# Side-chain swaps in an antibody Fv against a DUF2805 protein

The target is a DUF2805 domain-containing protein from Burkholderiales.

Target sequence: MAKTAPRLSPEDLKRVIATAWEDRPPYNKVLLEHGIGHGALVALLKRELTPTAYKLWTARGKAAKGPASKSTWPHGR

Starting Fv, numbered sequentially along each chain: VH: EVQLVQSGAEVKKPGSSVKVSCKASGGIFDLLAISWVRQAPGQGLEWMGVIILVSGTTNYAQKFQGRVTITADESTSTAYMELSSLRSEDTAVYYCARPDKLLGPPYYWGQGTLVTVSS VL: NFMLTQPHSVSESPGKTVTISCTRSSGSIGSSVFQWYQQRPGSAPTTVIYENSLRPSGVPDRFSGSIDSSSNSASLTISGLKTEDEADYYCQSFELRRFLLVFGGGTKLTVL

Computed backbone of the complex, before any changes:
């Protein structure tokens, strides 16, 4: 399925980025607050962030998961 | 087109303050990280600090901590840098700069503002 | 807590190639990304390289940037030198995690 980055107003983009920076995979807060699924969020941030900022955002997400489970979230989602 | 237009040159006395403005156009101001960089005569570029508008945070170089304040007015798409307790060594050209994409380093530069500190 | 060291000046003839080095004094160069700025006398800096090796639109492909982890340095290479390339060149390190920017001391390029 193609991942299409949504077109957002400047105000909505600001809010989405702020939420995404605080959120963690699978980005349920972004989905709940802004209606943007994980794939669309990735496409959006890849377009709007510098390569370095995008890499940092993805690295934050991996660190937040912790080392708990190989196949599930640490809390058993 | 992306443009950064700064306020005009200023002559200041030691001990006073200066506030330089930087009006951004041709982009989404609220999403920028606006940096301030200065250059003393015959010297290199020196980063002073940044305002990260998407989160509303500031970060200042340690050398300027306590003397510099960086602010922004979203309604006018203008960033400001205020430097207090001016000394003669603060004589420099002050630049604002913004990234090409969000959360990046300086990419587009203002024309510069000469601040001369003399008694 | 680190410095970026550039040669104070370099010179070369039109049509030749010059490389300007930018060496990080401590810590791994891989923790940051590098930009290069050109500044002519009396003018604001302009970006000639960003994200280590990318060129802004309008910057000719004779400008290139590279990173060498073994020497802990970044480099700007200008081939086919033209007299209009005579300027000051600054490297700059950017670490997004701390939003830390460090400039090199600058290199004056003279085209003979």
């Amino acid at each position: 399925m193609a991942k299409t980055a949504p077109r957002l107003s400047p105000e909505d983009l600001k809010r989405v980025i702020a939420t995404a920076w605080e959120d963690r995979p699978p980005y349920n807060k972004v989905l709940l607050e802004h209606g943007i699924g994980h794939g669309a969020l990735v496409a959006l941030l890849k377009r709007e962030l510098t390569p370095t900022a995008y890499k940092l955002w993805t690295a934050r997400g991996k660190a937040a998961k912790g080392p708990a489970s190989k196949s599930t979230w640490p809390h058993g989602r | 087109e992306v443009q950064l237009v700064q306020s005009g040159a200023e002559v200041k006395k030691p001990g006073s303050s200066v506030k330089v403005s930087c009006k951004a156009s041709g982009g989404i101001f609220d999403l920028l990280a606006i940096s301030w960089v200065r250059q003393a005569p015959g010297q290199g570029l020196e980063w002073m600090g940044v305002i990260i508008l998407v989160s509303g945070t500031t970060n200042y170089a340690q050398k300027f901590q306590g003397r510099v304040t960086i602010t922004a007015d979203e309604s006018t798409s203008t960033a400001y840098m205020e430097l207090s307790s001016l000394r003669s060594e603060d004589t420099a050209v002050y630049y604002c700069a913004r990234p090409d994409k969000l959360l990046g380093p300086p990419y587009y530069w203002g024309q510069g503002t000469l601040v001369t500190v003399s008694s | 807590n680190f410095m970026l060291t550039q040669p104070h000046s370099v010179s070369e003839s039109p049509g030749k190639t010059v490389t300007i080095s930018c060496t990080r004094s401590s810590g791994s160069i891989g923790s940051s990304v590098f930009q290069w700025y050109q500044q002519r006398p009396g003018s604001a800096p302009t970006t000639v390289i960003y994200e280590n090796s990318l060129r802004p639109s309008g910057v000719p492909d004779r400008f290139s940037g590279s990173i060498d982890s073994s020497s802990n340095s970044a480099s700007l290479t200008i081939s086919g030198l033209k007299t209009e390339d005579e300027a000051d060149y600054y490297c700059q390190s950017f670490e997004l995690r701390r939003f830390l920017l460090v400039f090199g001391g600058g290199t004056k390029l003279t085209v003979l």

All structures and effects described here come from comparing computed models, and none has been measured.

## Around the target helices

With VH Asp30→Gly, predicted binding holds steady. The CDR-H1 aspartate sits near the like charge of target Glu11, whereas glycine only grazes target Lys14. VH Ile52 and VL Phe99 also pick up contacts with target Pro74. These changes sound helpful but bring no clear gain, so the starting design remains the parent.

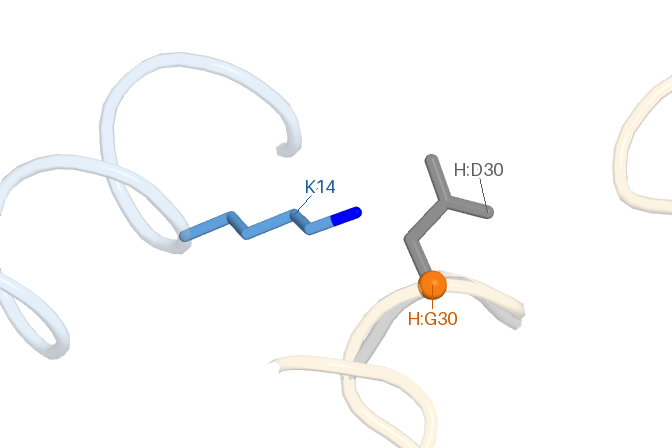
VH Asp30→Gly beside target Lys14, with the old side chain in gray, the new residue in orange and the target in blue. Each close-up shows one of several predicted models, with close polar atoms joined by dashes; the discussion ignores those that don't recur across predictions.

Mutant VL Glu51→Gln has diminished predicted binding. In CDR-L2, the glutamate rests against target Pro51 and hydrogen bonds to target Thr52, but the mutant cannot be placed reliably. Since glutamine is about the same size, the charge probably matters: carboxylates are good hydrogen-bond acceptors and suit the start of a helix, where these target residues lie.

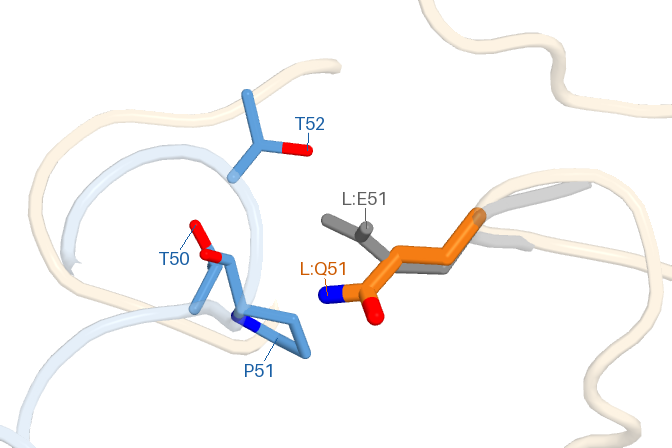
VL Glu51→Gln overlaid on the parent's pose, with target Thr50, Pro51 and Thr52.

For VH Gly104→Gln, modelled binding is weaker than the parent's. This CDR-H3 glycine only brushes target Thr50, yet glutamine leaves the binding mode uncertain. So slight a contact explains little, though the loop may need glycine's small size or backbone freedom.

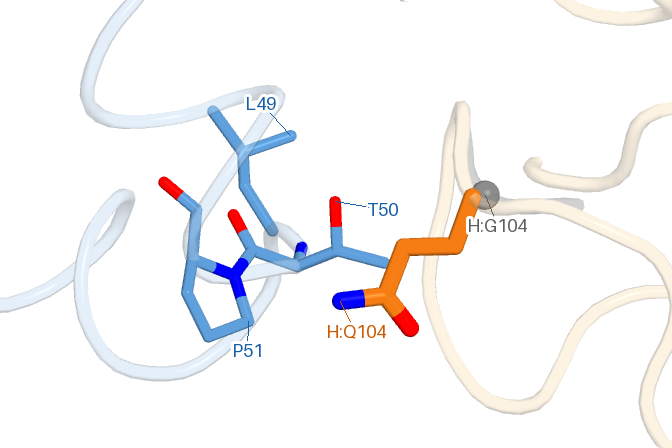
VH Gly104→Gln overlaid on the parent's pose, near target Leu49, Thr50 and Pro51.

The calculations indicate that VL Val33→Gln disfavors complex formation. The CDR-L1 valine lies against target Thr52, and no dependable arrangement emerges with glutamine. A longer, polar side chain may fit poorly where a compact, nonpolar one meets the threonine.

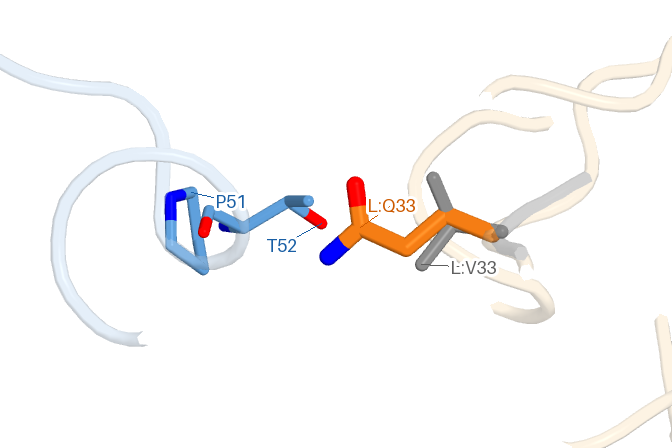
VL Val33→Gln overlaid on the parent's pose, beside target Pro51 and Thr52.

With VL Glu51→Phe, predicted binding weakens, and the position of the Fv becomes uncertain. A phenyl ring could in principle cover target Pro51, but it cannot replace the hydrogen bond to target Thr52. Together with the glutamine result, this suggests a preference for the carboxylate.

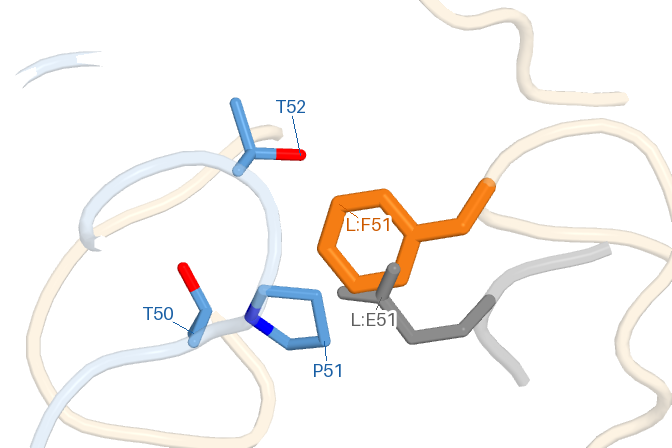
VL Glu51→Phe with target Thr50, Pro51 and Thr52.

Mutant VL Val33→Ser shows reduced binding in the model, with no trustworthy geometry to inspect. Serine is small, so excess bulk cannot explain both losses at this position. More likely, serine and glutamine both lack the branched, nonpolar surface that valine offers target Thr52.

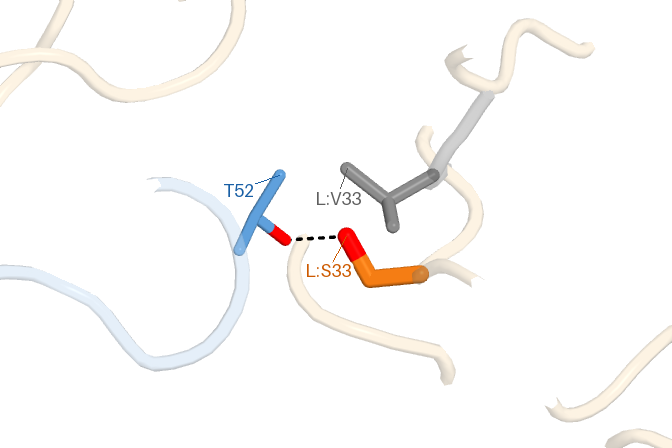
VL Val33→Ser next to target Thr52.

In the case of VH Leu103→Ile, expected binding is weaker than the parent's. This CDR-H3 leucine nestles among target Trp21, Leu49 and Ala53, while the mutant has no well-defined placement. The two side chains are similarly hydrophobic, so shape is the likely issue: isoleucine branches closer to the backbone.

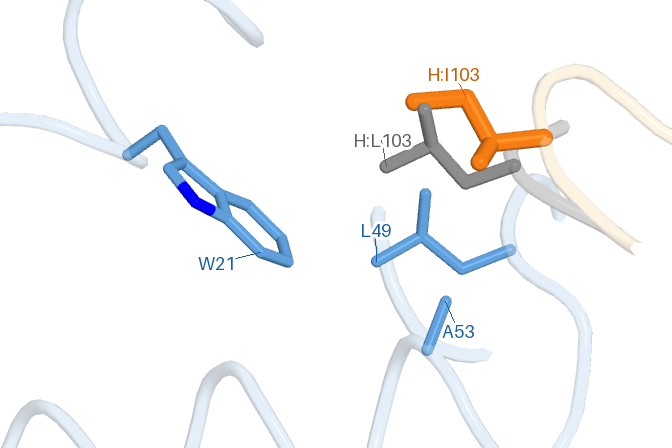
VH Leu103→Ile overlaid on the parent's pose, among target Trp21, Leu49 and Ala53.

By calculation, VH Lys101→Val works against complex formation. The CDR-H3 lysine lies along target Leu49 and Thr50, and with valine the model finds no convincing fit. Lysine makes no salt bridge to the target here, so its value may lie in a long aliphatic stem that valine cannot match.

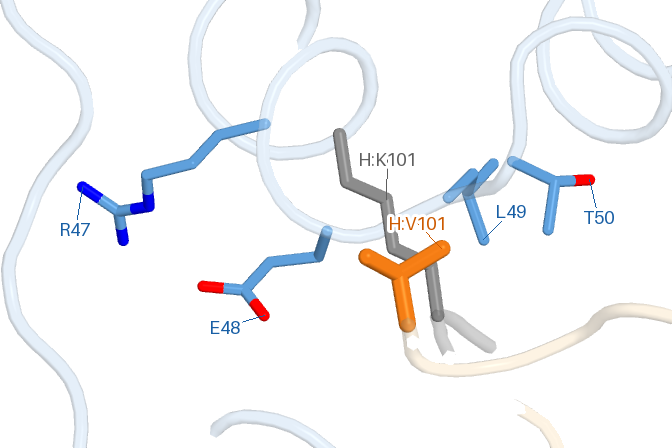
VH Lys101→Val overlaid on the parent's pose, with target Arg47, Glu48, Leu49 and Thr50.

With VH Leu53→His, predicted binding is about unchanged. The CDR-H2 leucine scarcely reaches target Lys14, and histidine makes no lasting contact, so there seems to be little to lose. The parent keeps leucine.

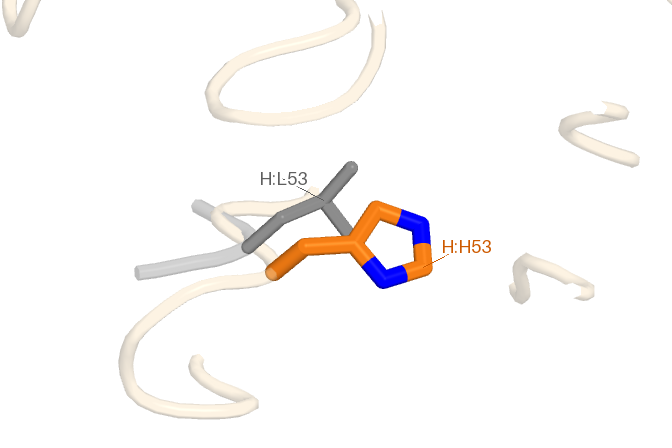
VH Leu53→His, with no target residue close enough to be drawn.

Mutant VH Ile28→Pro is predicted to bind less well. The CDR-H1 isoleucine covers target Pro10, whereas the mutant's contacts are too uncertain to read. Proline has less reach and restricts the backbone, either of which could account for the loss.

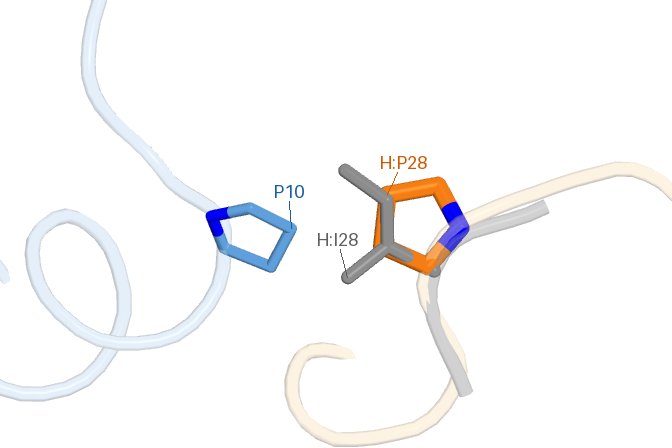
VH Ile28→Pro overlaid on the parent's pose, beside target Pro10.

For VL Val33→Glu, computed binding falls below the parent's, again without a reliable complex. Glutamate puts a charge where valine meets target Thr52. Small, long and charged polar replacements all lose here, which supports a preference for nonpolar contact. The parent is still the starting design.

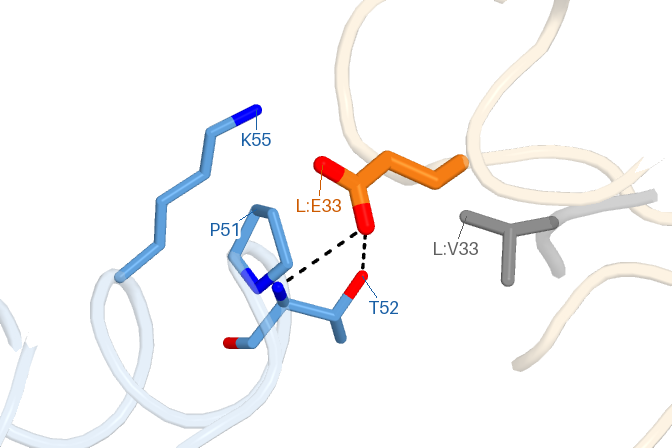
VL Val33→Glu with target Pro51, Thr52 and Lys55.

The calculations indicate that VH Leu102→Val favors complex formation. In CDR-H3, leucine leans on target Glu48 and forms main-chain hydrogen bonds with target Glu48 and Thr50. Valine retains both interactions with target Glu48 and adds packing against target Ile17 and Leu49, although the second hydrogen bond is absent from this model. Elsewhere, VH Ser55 meets target Trp73. The shorter side chain may let the loop seat better on this hydrophobic surface. This mutant becomes the parent.

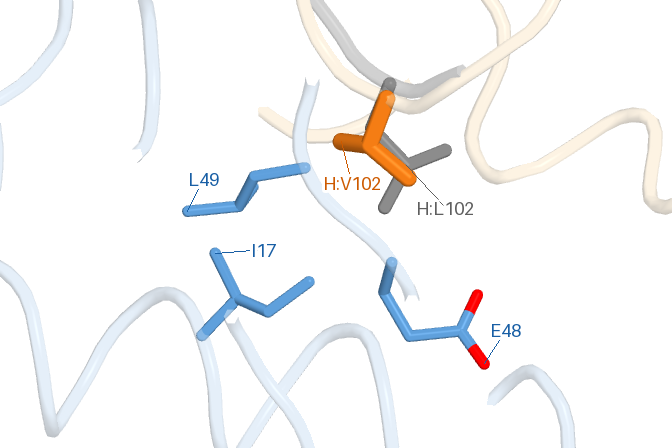
VH Leu102→Val with target Ile17, Glu48 and Leu49, the old binder overlaid on the new pose.

## Along the target's C-terminal segment

With VH Asn59→Leu, predicted binding improves greatly. The CDR-H2 asparagine only skims target His75 and Gly76, while leucine settles against target Pro74 and His75. Further off, VH Leu31 gains contact with target Ile17, VH Ile52 meets target Pro74, and the backbone of VH Leu103 hydrogen bonds to target Thr50. A nonpolar side chain plausibly suits the proline and histidine rings better than an amide does. The swap joins VH Val102 in the new parent.

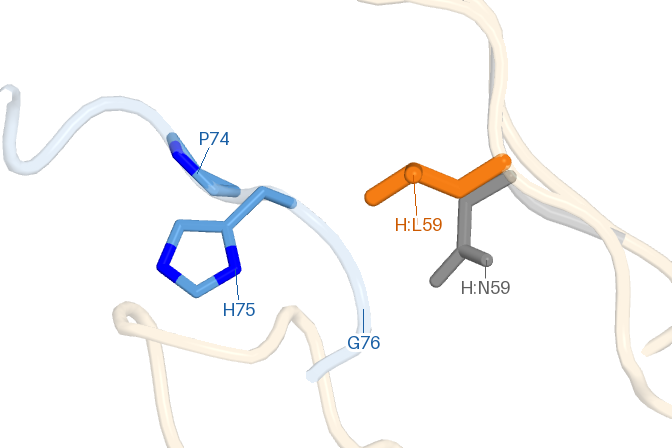
VH Asn59→Leu beside target Pro74, His75 and Gly76.

Mutant VH Thr57→Met has sharply diminished predicted binding. Locally, this CDR-H2 position just trades a glancing contact with target Pro74 for one with target His75. The losses lie elsewhere: the parent's salt bridge from VH Asp30 to target Lys14 disappears, VH Leu31 leaves target Ile17, and VH Ile52 leaves target Pro74. The longer side chain may shift how the Fv sits. Threonine stays.

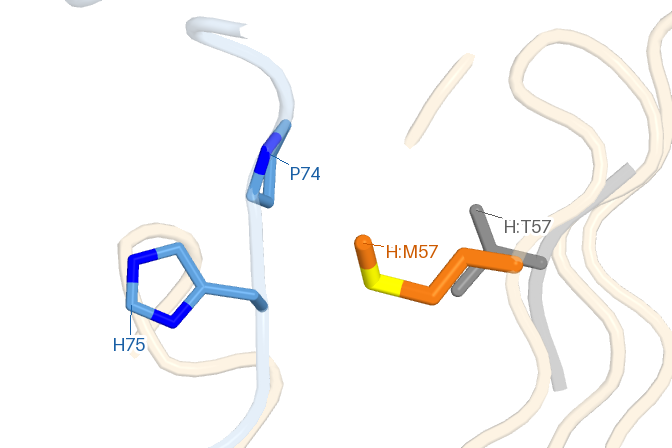
VH Thr57→Met near target Pro74 and His75.

For VL Arg97→Ile, modelled binding is far weaker than the parent's. The CDR-L3 arginine lightly touches target Leu56, Trp73, Pro74 and His75. Isoleucine presses against target Leu56 and forms a main-chain hydrogen bond with target His75, so the local contacts do not explain the drop. However, VH Asp30 loses its packing and salt bridge with target Lys14, and VH Leu31 loses target Ile17. The local gain may come at the expense of CDR-H1, and the parent keeps arginine.

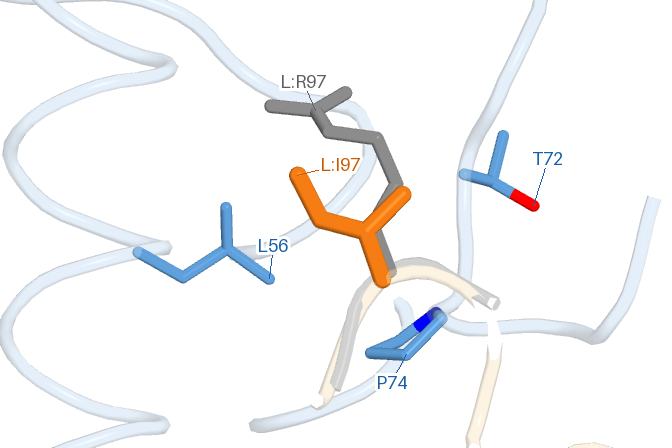
VL Arg97→Ile with target Leu56, Thr72 and Pro74.

By calculation, VH Ser55→Phe promotes complex formation. The CDR-H2 serine contacts only target Trp73, whereas phenylalanine reaches target Ala18, Trp21, Trp73 and His75. The ring appears to bridge a target helix and the C-terminal segment, in largely aromatic surroundings. VH Ile52 and VH Leu59 move from target Pro74 to Trp73, VH Val54 gives up that tryptophan, and the backbone of VL Leu96 hydrogen bonds to it. The swap is carried forward.

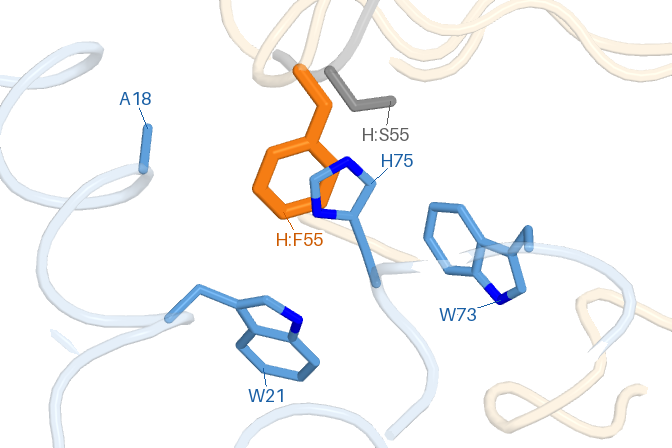
VH Ser55→Phe among target Ala18, Trp21, Trp73 and His75.

## The interface as a whole

The best design of the series carries VH Ser55→Phe/Asn59→Leu/Leu102→Val. It is predicted to bind far better than the start, and its interface is modelled with confidence.

Final sequence: VH: EVQLVQSGAEVKKPGSSVKVSCKASGGIFDLLAISWVRQAPGQGLEWMGVIILVFGTTLYAQKFQGRVTITADESTSTAYMELSSLRSEDTAVYYCARPDKVLGPPYYWGQGTLVTVSS VL: NFMLTQPHSVSESPGKTVTISCTRSSGSIGSSVFQWYQQRPGSAPTTVIYENSLRPSGVPDRFSGSIDSSSNSASLTISGLKTEDEADYYCQSFELRRFLLVFGGGTKLTVL

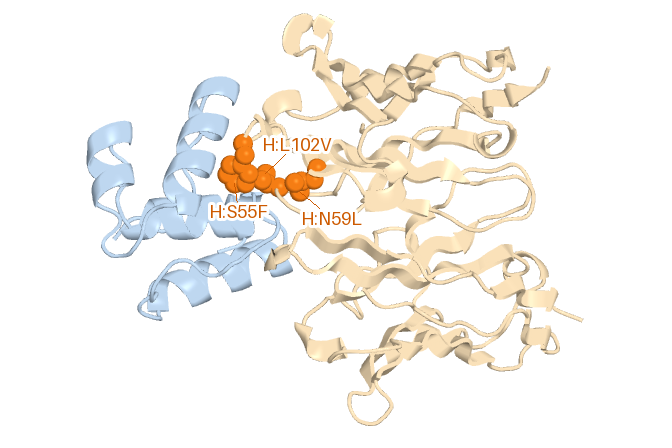
The final complex, with the target in pale blue, the binder in pale orange and the side chains that differ from the start as orange spheres.

The predictions favor a binder that covers the target's helices and C-terminal segment together with well-fitted hydrophobic side chains. That means an aromatic ring at VH 55, against target Trp21 and Trp73, and leucine at VH 59, which joins VH Ile52 and VL Phe99 around target Trp73. VH Ile28, VH Leu31 and VH Val54 cover the helical face from target Pro10 to Ile17.

In CDR-H3, shape seems to matter as much as hydrophobicity. The models prefer a long lysine at VH 101, a compact valine at VH 102, leucine over isoleucine at VH 103 and glycine at VH 104, with the loop's main chain bonded to target Glu48 and Thr50. At target Thr52, they favor a carboxylate at VL 51 and nonpolar valine at VL 33. Framework VH Glu74 forms a salt bridge with target Lys14, though no swap tests it.

The predictions argue against polar residues at VL 33, loss of the acid at VL 51 and proline at VH 28. They also favor keeping VH Thr57 and VL Arg97, where swaps that look harmless or helpful locally come with lost contacts at target Lys14 and Ile17.